# Tuning a minibinder against an SGNH/GDSL hydrolase family protein

The target is an SGNH/GDSL hydrolase family protein from Micromonosporaceae, possibly just one domain of it: MTTFPCAGDDEARDFCDEVADEMVRAFGISRAEAVARVNRQWSEPATPGDDVPRVLIVGDSLIYHDEPTDWATGIYYGYQGRWWDPATERKPLPPPEQQPAVPVNPRILDA

The starting design is a helical minibinder of 70 residues: SRLYFLVHFLVRMMHRGEVPSDKILDEIASYFPKEKRAEVKQRFKEAFERASSLDELLDSGIEIVDEFEQ

The predicted pose of the binder on its target:
Amino acid sequence: MTTFPCAGDDEARDFCDEVADEMVRAFGISRAEAVARVNRQWSEPATPGDDVPRVLIVGDSLIYHDEPTDWATGIYYGYQGRWWDPATERKPLPPPEQQPAVPVNPRILDA
Amino acid sequence: SRLYFLVHFLVRMMHRGEVPSDKILDEIASYFPKEKRAEVKQRFKEAFERASSLDELLDSGIEIVDEFEQ
């Protein structure tokens, strides 16, 4: 089990960590909620029942062309608003009702 | 759709005055079924080139995602 199924190597995991950390910092949500929001956006499979994440960040990726803050903001508010329009009122997506796909390992937490 | 982030990625590029490279367009297309990737790439390229506003790019990009995401 991995924290971010969408992260295909250590660099991708570190980047996803940065995105989640930016959500915690900017929006005051818990780390667990931030992780769940990233995974809802990138780690859910394209086809229900498939176990392959829709987004797999590995090697050189367009994901690295934007800053973690940009991704954190987009994931937090979702991708149905017009953030460039000052008349747009953006509301955060509701928090995920499900825990991330990676369960907290009691041995790791106790260590 | 969980692929709409790709459209907003392109909108952010346009907002910054940037043009997506061929490599970026290939990578965007790689999120779609293998047999559709050449057409998706061309559709995103044309949508970016033809759009006269961020709104137009958003609308065109969402339409592409909805059409080709399975």

The site combines helices and loops. It offers nonpolar surface at target V55, L62, W71, Y79, W83 and W84, with charges nearby at E44, R54, D66, D70 and R82. The binder meets it with helices 1, 2 and 4.

The structures here are computed, not measured, so every effect on binding is a prediction. Each candidate is built from the incumbent, the best design so far, and compared with it. Mutations always refer to the binder.

## 1. L6Q/R16L/E27D

L6 grazes target L62, R16 forms a salt bridge with target D66, and E27 hydrogen-bonds to target S61 and the L62 backbone. Predicted affinity falls sharply, and the model cannot place the binder reliably. Losing the charge at 16 and shortening the acid at 27 are both plausible causes.

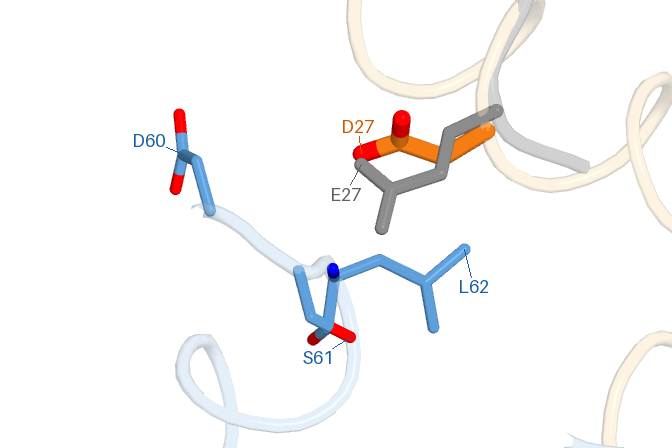
E27D by target D60, S61 and L62, overlaid on the earlier pose, with the old side chain gray, the new one orange and the target blue. Here and below, any dashes link polar atoms that lie close in one sampled model; the text follows the consensus of the predictions, so the two can differ.

## 2. L3I/R16K/I28M

L3 rests against target R54, R16 pairs with target D66, and I28 brushes target L62. The set is predicted to be harmless but no improvement, so the incumbent stays. Each replacement keeps its predecessor's contact, including the salt bridge from K16, probably because the chemistry changes so little.

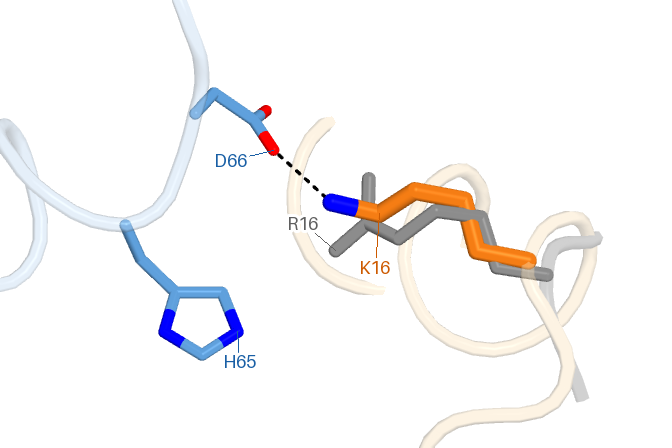
R16K beside target H65 and D66.

## 3. F5A/I24M/L58M

F5 sits among target V55, W71 and Y79, I24 touches target H65, and L58 lies against target R82 and W84. The candidate comes out far behind in the prediction, with no dependable pose. Alanine would leave a gap where the ring was, making F5A the leading suspect.

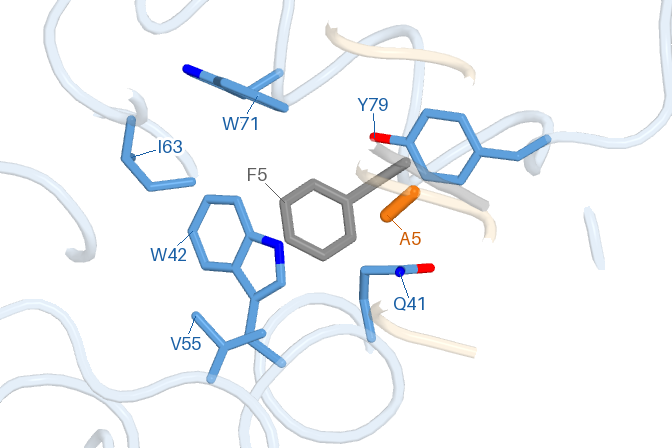
F5A near target V55, W71 and Y79, overlaid on the earlier pose.

## 4. F5L/H15V

F5 again is the ring beside target W71 and Y79, while H15 leans on target W83. These mutations are expected to hurt badly, and the binding mode becomes uncertain. Both swap a flat ring for a branched aliphatic group, which may fit the target's aromatics less well.

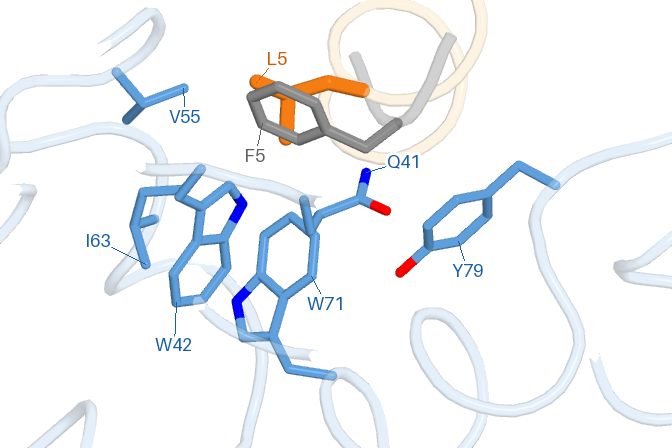
F5L among target V55, W71 and Y79.

## 5. R2Y/F5M/V11L

R2 forms a salt bridge with target E44, hydrogen-bonds to target R40 and Q41, and touches target R54. F5 occupies its aromatic niche, and V11 contacts target W83 and W84. The trio is predicted to be very harmful, and no trustworthy complex emerges. Flexible methionine may be a poor substitute for the ring, though the other mutations could contribute.

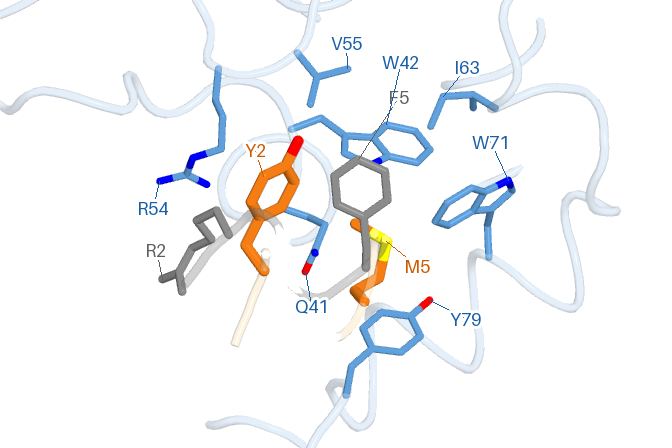
F5M and R2Y near target Q41, R54, W71 and Y79.

## 6. F5R/R16S/E69K

Besides the nonpolar contacts of F5, this candidate alters the salt bridges from R16 to target D66 and from E69 to target R54. Predicted affinity falls steeply, leaving the pose unresolved. Charge in a greasy niche, a missing ion pair and lysine facing arginine could each be responsible.

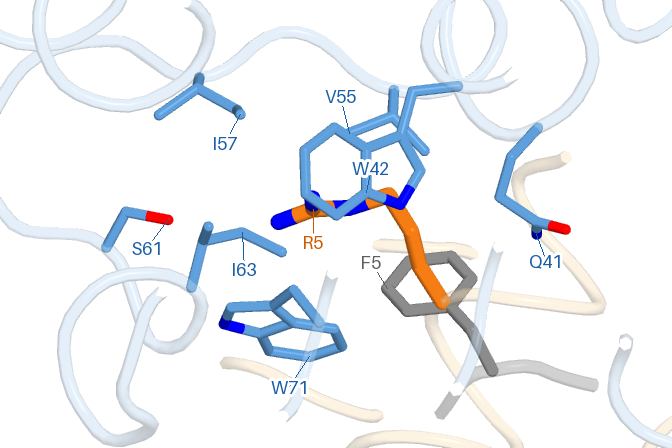
F5R near target V55, I63 and W71, overlaid on the earlier pose.

## 7. V11Y/I28M

V11 nestles against target W83 and W84, and I28 only skims target L62. The pair comes out behind in the prediction. Y11 touches only W84, and binder R12 and H15 lose their hold on W83, although new contacts form elsewhere. Since I28M appeared harmless in candidate 2, the likelier problem is tyrosine crowding the tryptophans.

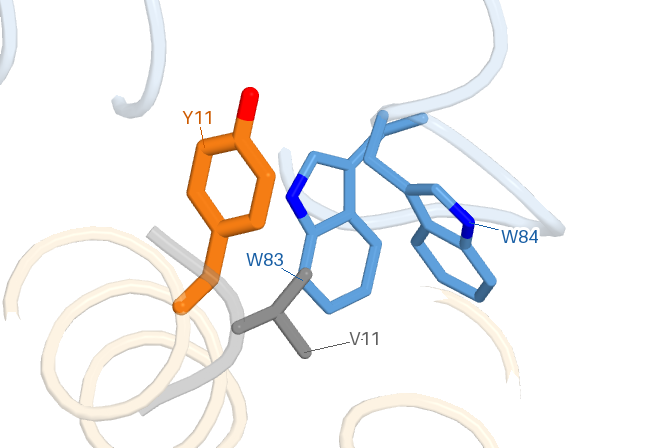
V11Y beside target W83 and W84.

## 8. L3D/V19A/A38S

L3 lies against target R54, whereas V19 and A38 have no lasting contact with the target. Predicted affinity rises, and this candidate becomes the incumbent. D3 forms a salt bridge with R54, while A19 and S38 stay out of the interface. Matching the arginine's charge is the likely benefit, though L3D is not tested alone.

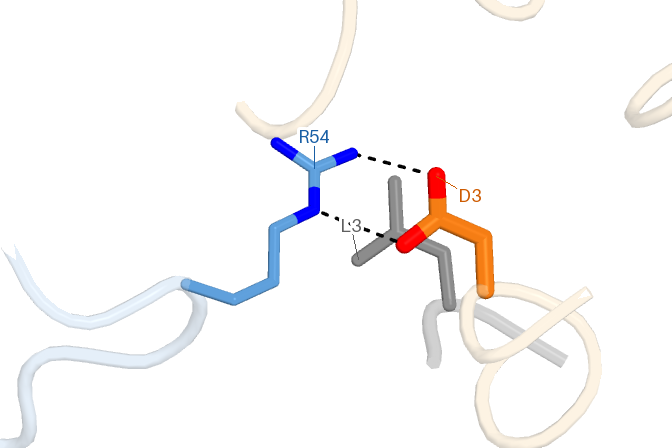
L3D beside target R54.

## 9. R2P/L58F/D66E

In this incumbent, R2 holds target Q41 through a backbone hydrogen bond, L58 contacts target R82 and W84, and binder D66 has no steady partner. The combination is predicted to be helpful, and all three mutations carry forward.

P2 keeps the backbone bond and touches target R54, while E66 remains unengaged. F58 adds target Q80 to the leucine's contacts. Nearby, binder Y4 settles against target Y79 and Q80, and binder H8 trades its hydrogen bond to target W83 for one to the target G81 backbone. The broader ring at 58 may fit this loop better.

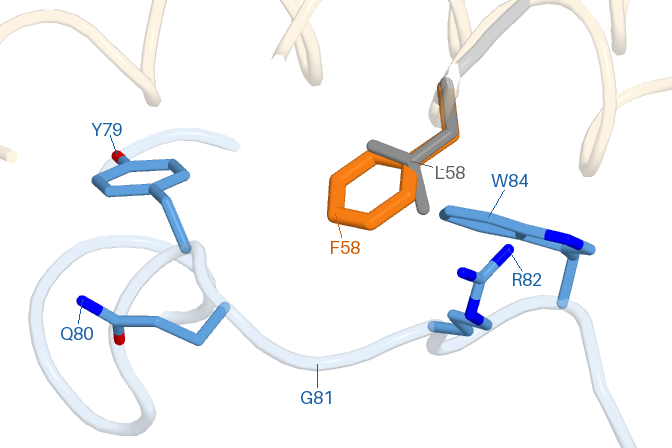
L58F against target Q80, R82 and W84.

## 10. P2R/M14R/K34E

P2 contacts target Q41 and R54, while M14 and K34 make no regular contact. Predicted affinity is essentially unchanged, and the incumbent holds. R2 gains a salt bridge to target E44 and hydrogen bonds to the target E44 and P45 backbones, while R14 and E34 touch nothing steadily. The contacts do not explain the lack of gain.

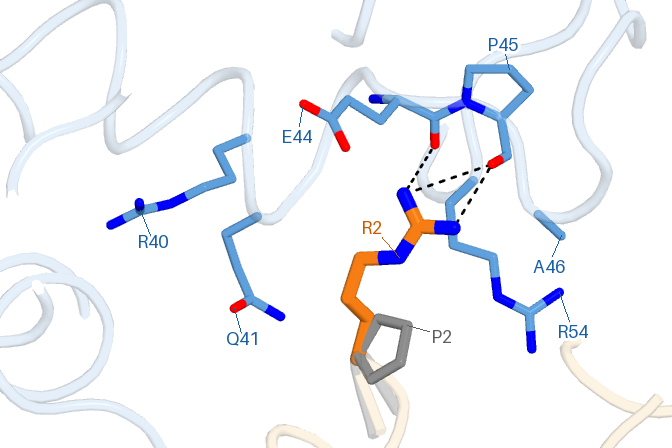
P2R near target Q41, E44 and P45.

## 11. R12L/L54K/D59G

R12 lies along target D66, D70 and W83, pairing with D66. L54 covers target W84, and D59 forms a salt bridge with target R82. Together the mutations are expected to hurt severely, and the model finds no convincing placement. Ion pairs disappear, lysine replaces a nonpolar contact, and glycine may loosen helix 4, so the blame cannot be divided.

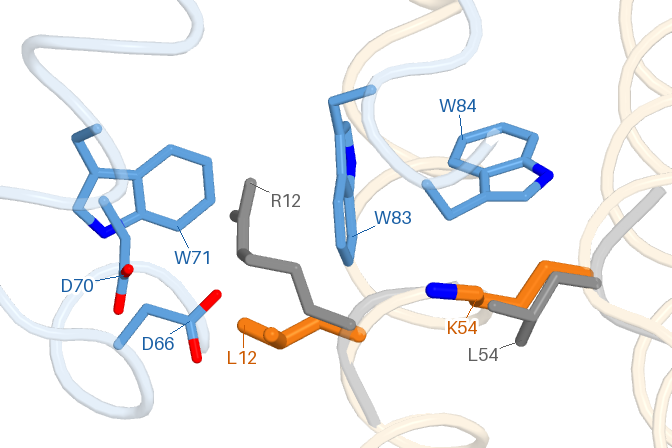
R12L and L54K near target D66, W83 and W84, overlaid on the earlier pose.

## 12. F5M/F9E/I28L

F5 meets target V55, W71 and Y79, F9 meets target L62, H65, D66 and W71, and I28 just reaches target L62. The prediction puts this candidate far behind, without a credible pose. Both rings flanking target W71 are gone, and E9 would probably be repelled by target D66.

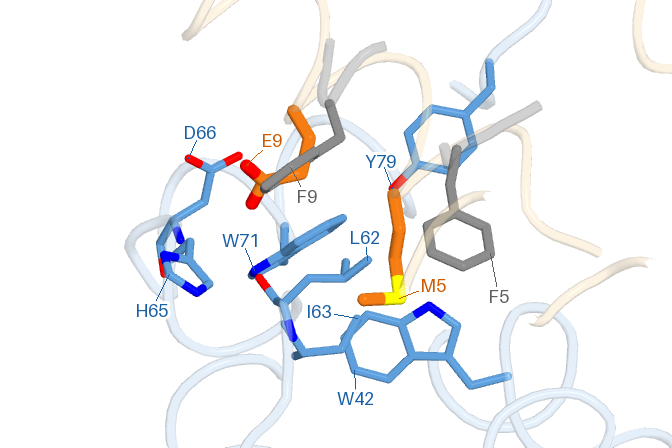
F5M and F9E near target D66, W71 and Y79, overlaid on the earlier pose.

## 13. E27D/D55R

E27 touches target S61 and L62 and hydrogen-bonds to the L62 backbone. D55 pairs with target R82 and hydrogen-bonds to target W84. Predicted affinity falls a long way. D27 keeps L62 but loses S61, while R55 gives up the W84 bond and puts positive charge beside R82. That reversal looks the costlier change, although the shorter acid may also matter.

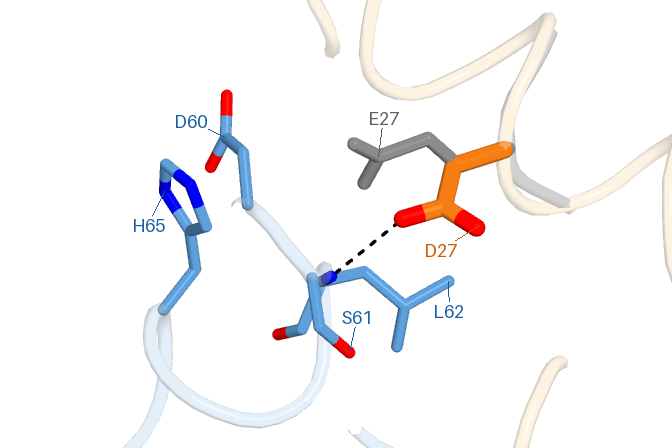
E27D beside target S61 and L62.

## 14. H8R/E27D/D55R

H8 rests on target Y79 and hydrogen-bonds to the target Y79 and G81 backbones, while E27 and D55 grip target L62 and R82, respectively. The set is predicted to be strongly harmful. Unlike candidate 13, it also lacks a reliable pose, suggesting that long, charged arginine cannot replace the compact histidine.

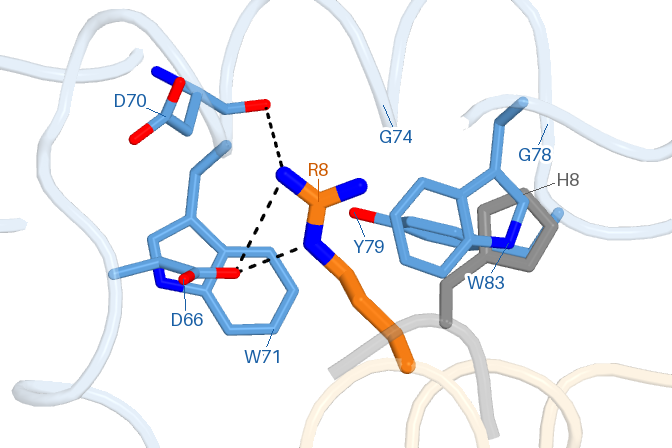
H8R near target W71, Y79 and W83.

## 15. D3L/Y4E/F58Y

D3 pairs with target R54, Y4 lies on target Y79 and Q80, and F58 contacts target Q80, R82 and W84. This candidate comes out far behind in the prediction. L3 touches R54 without a salt bridge, E4 hydrogen-bonds to Q80 but leaves Y79, and Y58 loses Q80. The cost probably reflects both lost charge pairing and thinner packing on the loop.

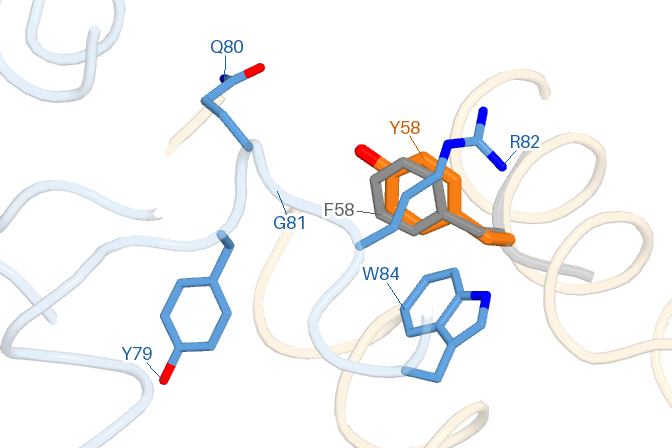
F58Y near target Q80, R82 and W84.

## 16. P2R/I62K

P2 sits against target R54 and bonds to target Q41 through the backbone, while I62 has no persistent contact. The pair is expected to help, and it becomes the incumbent. R2 pairs with target E44 and hydrogen-bonds to the target P45 backbone, but K62 lands near the like-charged target R82. R2 looks the more useful change, yet similar contacts brought no gain in candidate 10, so the cause remains unclear.

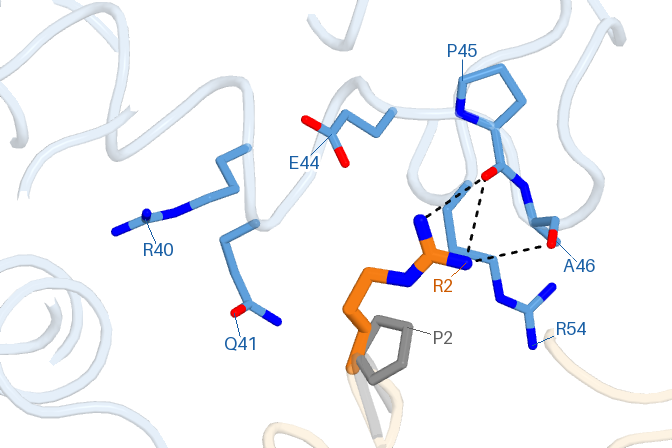
P2R beside target Q41, E44 and P45.

## 17. F9Y/F58L

F9 fits among target L62, H65, D66 and W71, and F58 lies on target R82 and W84. Predicted affinity falls heavily, and the pose becomes doubtful. Earlier incumbents docked with leucine at 58, so the added hydroxyl at 9 is the stronger suspect, perhaps for lack of room.

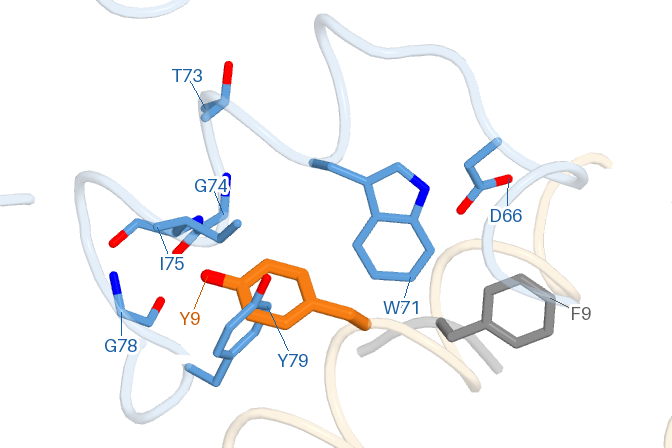
F9Y near target D66, W71 and Y79, overlaid on the earlier pose.

## 18. R2L/E27Y/F58L

R2 engages target Q41, E44 and P45, E27 holds target S61 and L62, and F58 covers target R82 and W84. The mutations are predicted to be very harmful, with no well-defined complex. Earlier incumbents managed without arginine at 2 or phenylalanine at 58, which points toward bulky Y27 disrupting the glutamate's contacts.

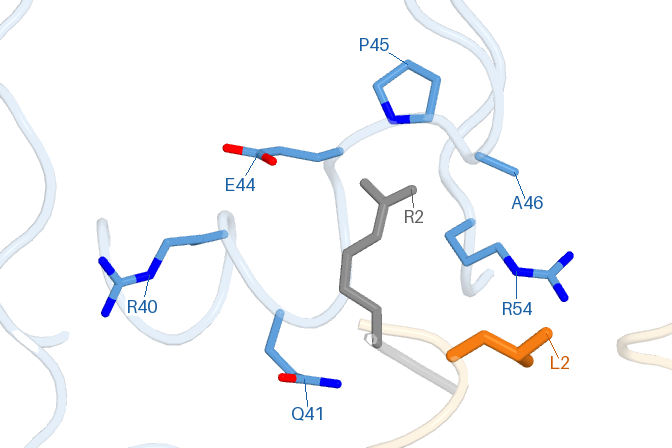
R2L near target Q41, E44 and P45, overlaid on the earlier pose.

## The resulting design

Candidate 16 is the best overall: SRDYFLVHFLVRMMHRGEAPSDKILDEIASYFPKEKRSEVKQRFKEAFERASSLDELFDSGKEIVEEFEQ

It differs from the start by L3D/V19A/A38S/L58F/I62K/D66E, with position 2 back to arginine. Its interface is modeled with confidence, and it comes out far ahead of the starting design in the prediction.

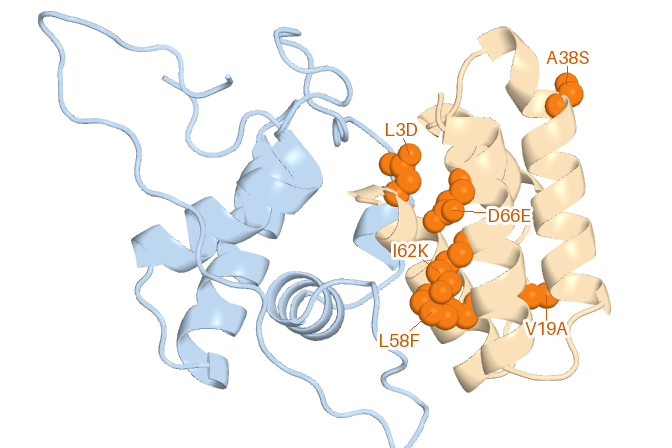
The final complex, with the target pale blue, the binder pale orange and side chains that differ from the start as orange spheres.

## What this target wants

The predictions favor phenylalanine at binder positions 5 and 9, flanking target W71. Every candidate altering either fares much worse, though always with other mutations present. Along the target loop from Y79 to W84, they favor rings at binder positions 4, 8, 15 and 58, with histidine at 8 bonding to the backbone, a small nonpolar residue at 11 and leucine at 54.

Around this core, they favor complementary charges: binder D3 for target R54, binder D55 and D59 for target R82, and binder R12 plus arginine or lysine at 16 for target D66. Glutamate at 27 suits target S61 and L62. Position 2 accepts proline or arginine, the latter able to reach target E44.

The predictions argue against losing the ring at 5, adding a polar group at 9, placing a bulky ring at 11, shortening or enlarging 27, and putting positive charge at 55. Because mutations always arrive in groups, these preferences for single positions remain inferences.